# Mutating a minibinder against a Micromonospora zinc-finger protein

A loop leucine, surrounded by nonpolar binder side chains, is the most distinctive residue of this site on a zinc-finger domain-containing protein from Micromonospora.

Target sequence: MSGVEWRYTPAGRVKHALRHSRDAVAVCGVGLLPASEWRGTGGQAEYELVARLPMCQRCAHAIGGGR

Starting minibinder, 81 residues: SPEEAALLDEEMRNDPEFQRIIRVQARYSIRRYGMSPDLLRRFSPAEWRSIYRNYRRNPRIWRETYRESEAELAADEAAAQ

All structures and binding outcomes here come from computational prediction, and none has been measured.

That leucine is target Leu32, and the binder initially meets it with Ile22 from helix 2, Leu39 and Phe43 from the following loop, and Ile51 from helix 3. Binder Ser29 hydrogen-bonds to the target backbone nearby, while Glu68 and Glu72 on binder helix 4 form salt bridges with target Arg58. Each mutant is made from, and compared with, the working design, meaning the best binder so far.

Mutant 1. F43L with E68Y ranks far lower than the starting design. Binder Phe43 ordinarily lies against target Ala24, Leu32, Leu33 and Pro34, and binder Glu68 pairs with target Arg58. The mutant gives up both that ring and that charge, but it cannot be placed reliably on the target, so neither loss can be singled out. Both mutations are dropped.

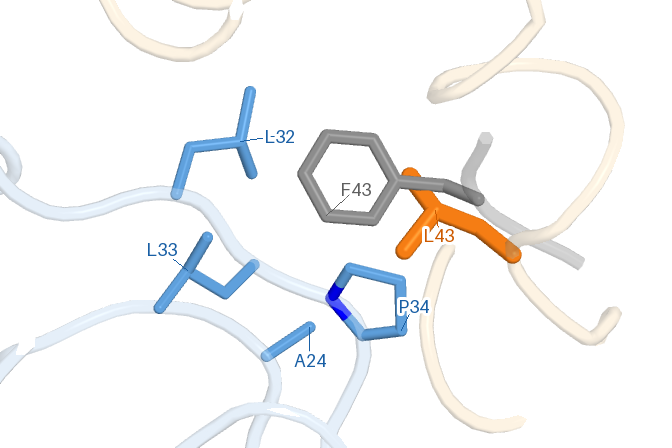
F43L beside target Ala24, Leu32, Leu33 and Pro34, with the old side chain gray, the new one orange and target residues blue. Throughout, dashed lines are the polar contacts of just the one model drawn; the text counts only contacts that most of the models share.

Mutant 2. L39P is expected to hurt. The binder's loop leucine rests against target Leu32, which proline only grazes. Binder Ser29 also switches its hydrogen bond from the backbone of target Val30 to Gly31. A shorter, more rigid residue probably covers the target leucine less well, and Leu39 stays.

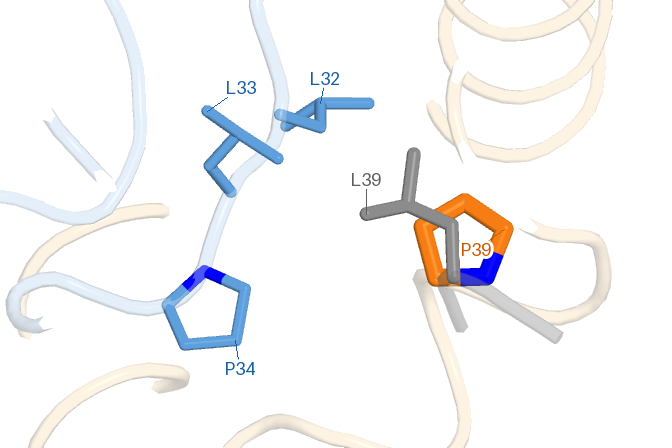
L39P near target Leu32, Leu33 and Pro34.

Mutant 3. Y33A with M35E leaves the ranking essentially unchanged. Binder Tyr33, in helix 2, contacts target His16, Val30 and Gly31 and hydrogen-bonds through its backbone to target Thr9; alanine merely brushes target Ala11 and Gly12. In the binder loop, Glu35 replaces methionine's packing against target Thr9 and Leu33 with a hydrogen bond to that threonine. The changes may offset each other, or both may matter little. Neither is kept.

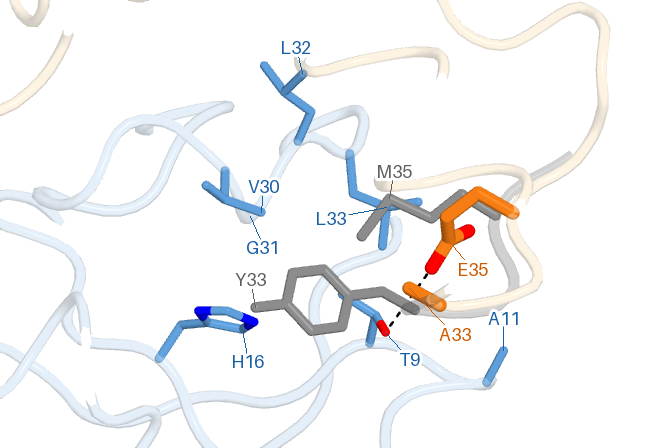
Y33A and M35E with target Thr9, Ala11, His16 and Val30 through Leu33.

Mutant 4. M35Q outperforms the starting design in silico. Glutamine is similar in length to methionine but polar, and it makes only glancing contact with target Thr9, Leu32 and Leu33. Binder Ile61 also loses contact with target Cys28. These thinner contacts do not explain the gain, although an amide may suit a partly exposed loop position. M35Q enters the working design.

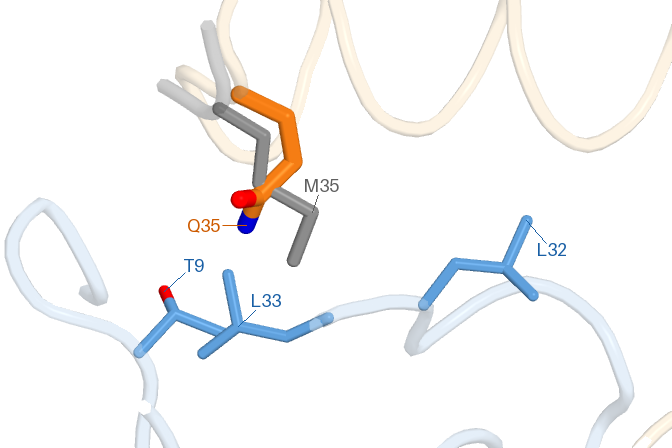
M35Q beside target Thr9, Leu32 and Leu33.

Mutant 5. With P2S and W62F, the binder is predicted to bind more tightly. Position 2, in helix 1, has no lasting target contact either way. In helix 4, phenylalanine keeps tryptophan's contacts with target Val25 and Gly29. Binder Ile61 and Thr65 gain packing against target Cys28, and binder Asn54 gains a hydrogen bond to target Asp23, while binder Glu64 loses one to target His61. The smaller ring may let the helix settle closer, but its effect is not isolated. Both mutations are carried forward.

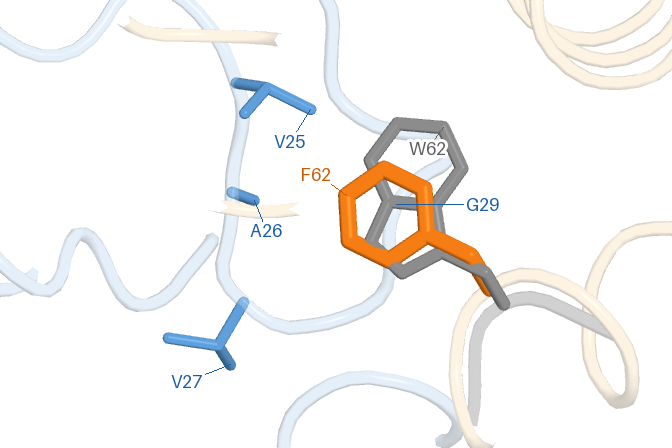
W62F with target Val25, Ala26, Val27 and Gly29.

Mutant 6. I22V with Q25I is far inferior by the score. In binder helix 2, the shortened Val22 scarcely reaches target Leu32. Binder Ile25 leans on that leucine, whereas glutamine lies along target Gly29 and Val30, and binder Ser29 loses its hydrogen bond to the target backbone. The pair may upset how this helix sits on the loop, and it is discarded.

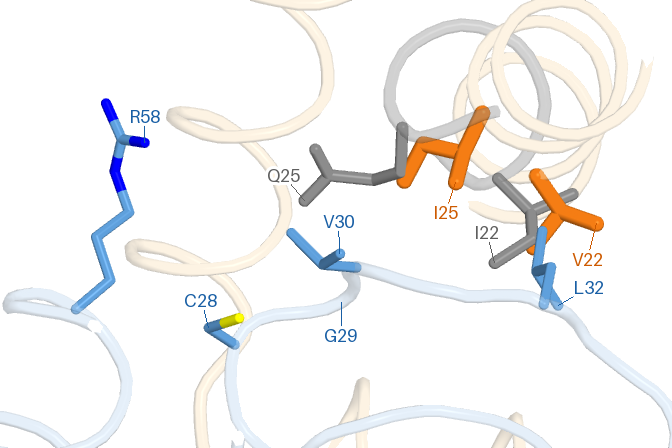
Q25I and I22V near target Cys28, Gly29, Val30, Leu32 and Arg58.

Mutant 7. I51F with R60Y underperforms by a wide margin in silico. Binder Phe51 retains isoleucine's contacts with target Val25 and Leu32 but not Ala24, and binder Ile22, Ile61 and Phe62 each lose packing. This suggests that the ring is too bulky and pries its neighbours away. Binder Tyr60, in helix 4, gives up only arginine's faint contact with target Arg67, though it could contribute. Neither mutation is retained.

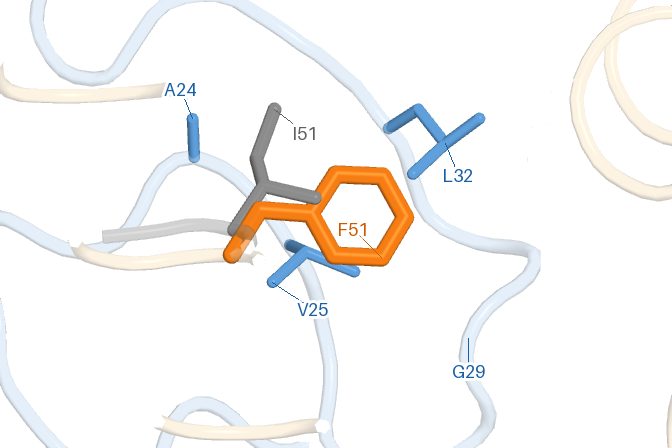
I51F among target Ala24, Val25, Gly29 and Leu32.

Mutant 8. I22V with Q25P is predicted to bind much more weakly. Binder Val22 loses hold of target Leu32, while binder Pro25 sits against target Val30 and Leu32. Proline lacks the backbone NH that a helix uses for hydrogen bonding, so it may distort helix 2. Since mutant 6 shares I22V, poorer coverage of the target leucine is also a plausible cause. The working design stands.

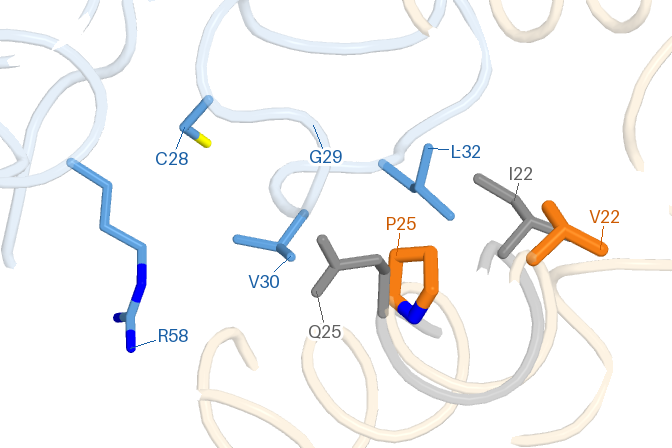
Q25P and I22V with target Cys28, Gly29, Val30, Leu32 and Arg58.

Mutant 9. A5E, V24R and Y66A together are expected to help. These positions, in binder helices 1, 2 and 4 respectively, make no consistent target contact before or after, yet the binder shifts on the target. Binder Gln25 trades packing against target Gly29 and Val30 for a hydrogen bond to the Gly31 backbone, and binder Ser29 now bonds to the backbone of target Gly31 and Leu32. The benefit appears indirect and cannot be assigned to one mutation. All three join the working design.

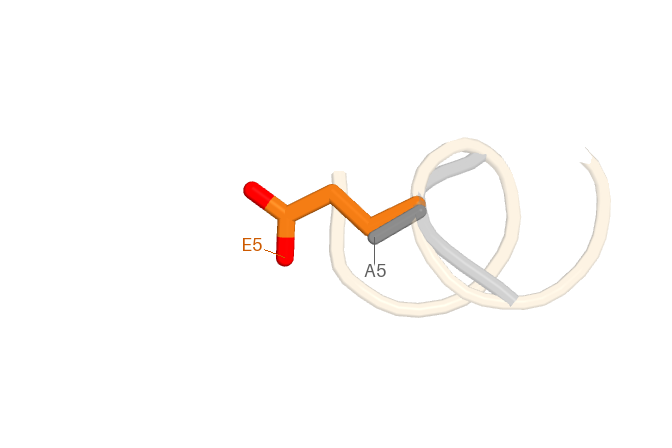
A5E, with the old binder laid onto the new pose and no target residue close enough to draw.

Mutant 10. S29M ranks far below the working design. Methionine lies against target Gly31, Leu32 and Leu33 but cannot reproduce the serine hydroxyl's hydrogen bonds to the backbone. Binder Ile22 also comes away from target Leu32, and binder Gln25 loses its bond to target Gly31. Helix 2 probably approaches the loop too closely here for a long side chain, and Ser29 remains.

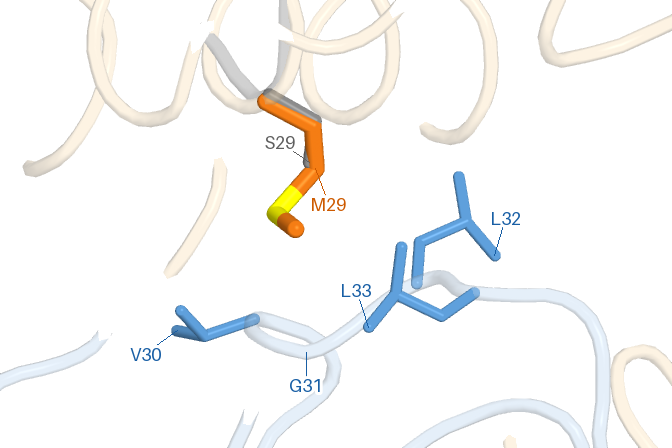
S29M beside target Val30 through Leu33, with the old binder laid onto the new pose.

Mutant 11. F43L with F62M is expected to hurt badly. Binder Leu43 sustains none of the ring's contacts with target Ala24, Leu32 and Pro34. Binder Met62 keeps target Gly29 but loses Val25 and Cys28. Both replacements are nonpolar, which suggests that the broad, rigid face of a ring matters at one or both positions. F43L also appears in mutant 1, but never alone. Both phenylalanines stay.

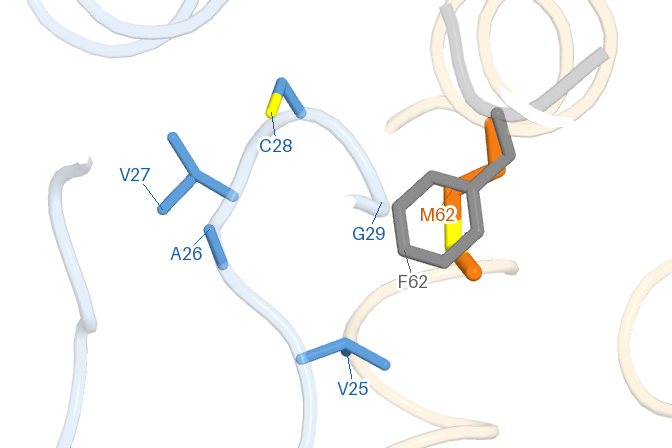
F62M along target Val25 through Gly29.

Mutant 12. D76E makes no appreciable difference to the score. Neither side chain at this helix 4 position engages the target, and the charge is preserved, so the interface presumably has little to respond to. The working design keeps Asp76.

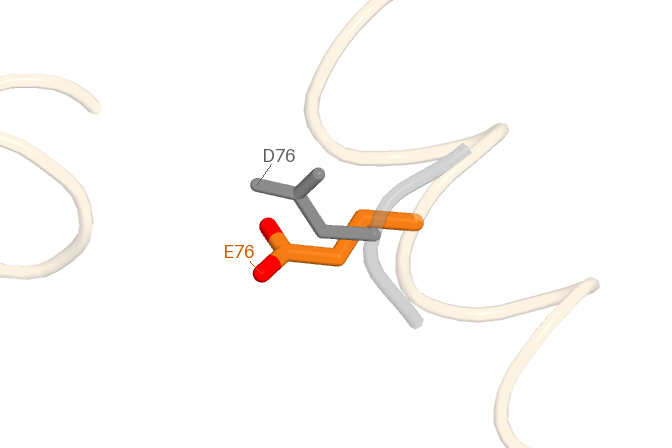
D76E, with no target residue near enough to be shown.

Mutant 13. I51V ranks about level with the working design. Binder Val51 still meets target Val25 but no longer Ala24 or Leu32. New contacts may compensate, including binder Phe43 against target Leu33 and a salt bridge from binder Glu47 to target Arg22. Taken with mutant 7, this suggests that the position accepts shrinking more readily than enlargement. Ile51 is retained.

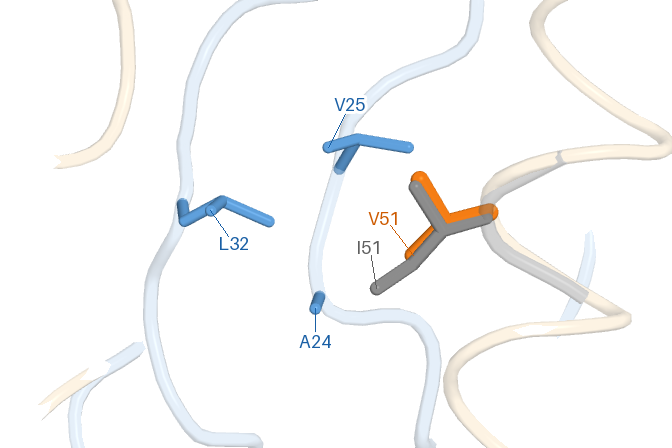
I51V next to target Ala24, Val25 and Leu32.

Mutant 14. E64K is predicted to bind far more weakly. In the working design, Glu64 on binder helix 4 forms a salt bridge with target Arg58, whereas lysine finds no stable partner. Placing a positive charge near that arginine probably turns attraction into repulsion. The effect reaches helix 2, where binder Ile22 leaves target Leu32 and the hydrogen bonds to target Gly31 disappear. The mutation is dropped.

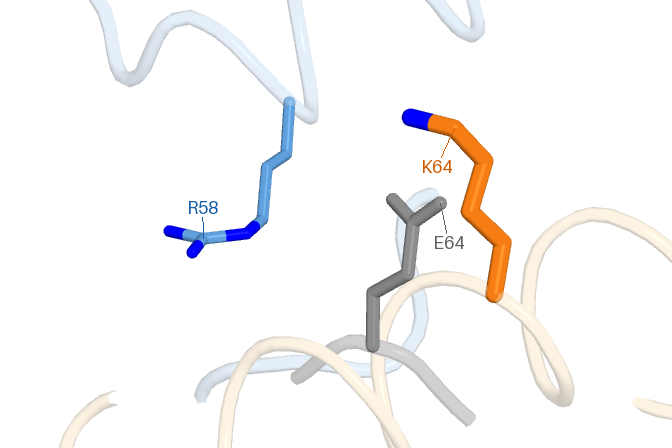
E64K and target Arg58.

Mutant 15. A26R, S29R and R57N together underperform severely in silico. Beforehand, binder Ala26 skims target Leu32, binder Ser29 bonds to the target backbone, and binder Arg57, in helix 3, lies against the like-charged target Arg19. Asparagine might relieve that repulsion, while two arginines on helix 2 might crowd the target loop. With no dependable model of this complex, both ideas remain conjecture. None of the three is kept.

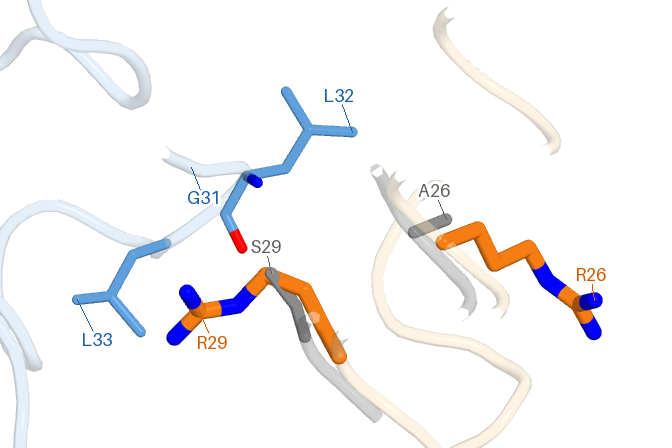
S29R and A26R near target Gly31, Leu32 and Leu33, with the mutant laid onto the earlier design's pose.

Mutant 16. Q25L is expected neither to help nor to hurt. Binder Leu25 only lightly contacts target Gly29, Gly31 and Leu32, and the hydrogen bonds from binder positions 25 and 29 to target Gly31 are lost. Those particular bonds therefore seem dispensable. Tolerance of leucine here also adds suspicion to I22V in mutants 6 and 8, although isoleucine and proline may behave differently. Gln25 stays.

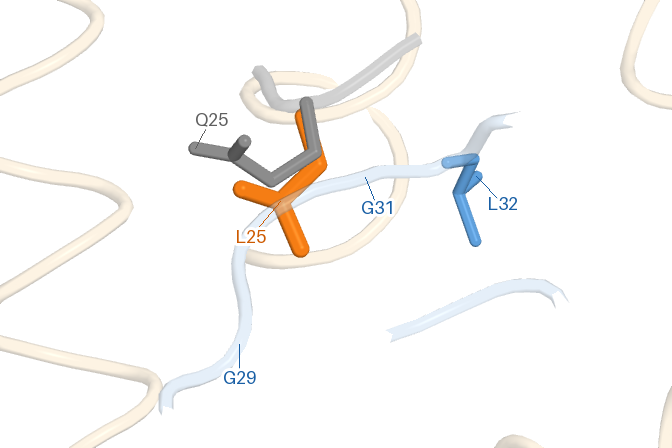
Q25L beside target Gly29, Gly31 and Leu32.

The best design overall is mutant 9, carrying P2S, A5E, V24R, M35Q, W62F and Y66A. It ranks far higher than the starting design, and its interface is predicted with confidence.

Final sequence: SSEEEALLDEEMRNDPEFQRIIRRQARYSIRRYGQSPDLLRRFSPAEWRSIYRNYRRNPRIFRETARESEAELAADEAAAQ

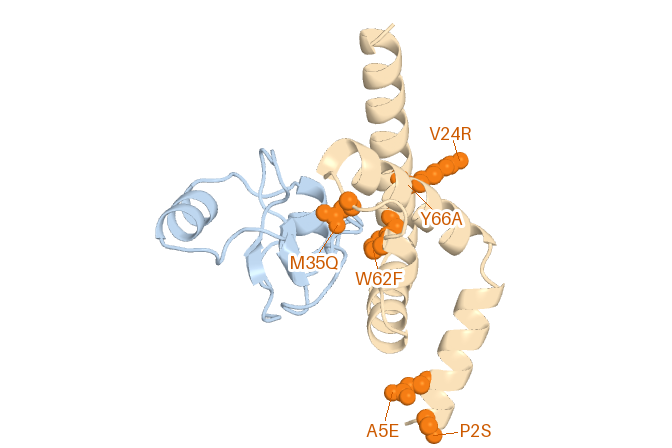
The final complex, with the target pale blue, the binder pale orange and side chains that differ from the start as orange spheres.

Against this target, the predictions favor a fitted nonpolar surface around target Leu32 and the nearby Ala24, Val25 and Pro34. On the binder, that means isoleucine at 22, leucine at 39, phenylalanine at 43 and 62, and isoleucine or valine at 51, although the evidence for 22, 43 and 62 comes from combined mutations. They also favor a small hydrogen-bonding side chain at binder position 29, facing the target backbone, and a negative charge at 64, which joins binder Glu68 in pairing with target Arg58. Glutamine is preferred to methionine at binder position 35, while position 25 accepts glutamine or leucine. The changes to avoid are long side chains at 29, a positive charge at 64 and proline at 39, and, less certainly, proline within helix 2, a ring at 51, a shorter residue at 22, or loss of the rings at 43 and 62.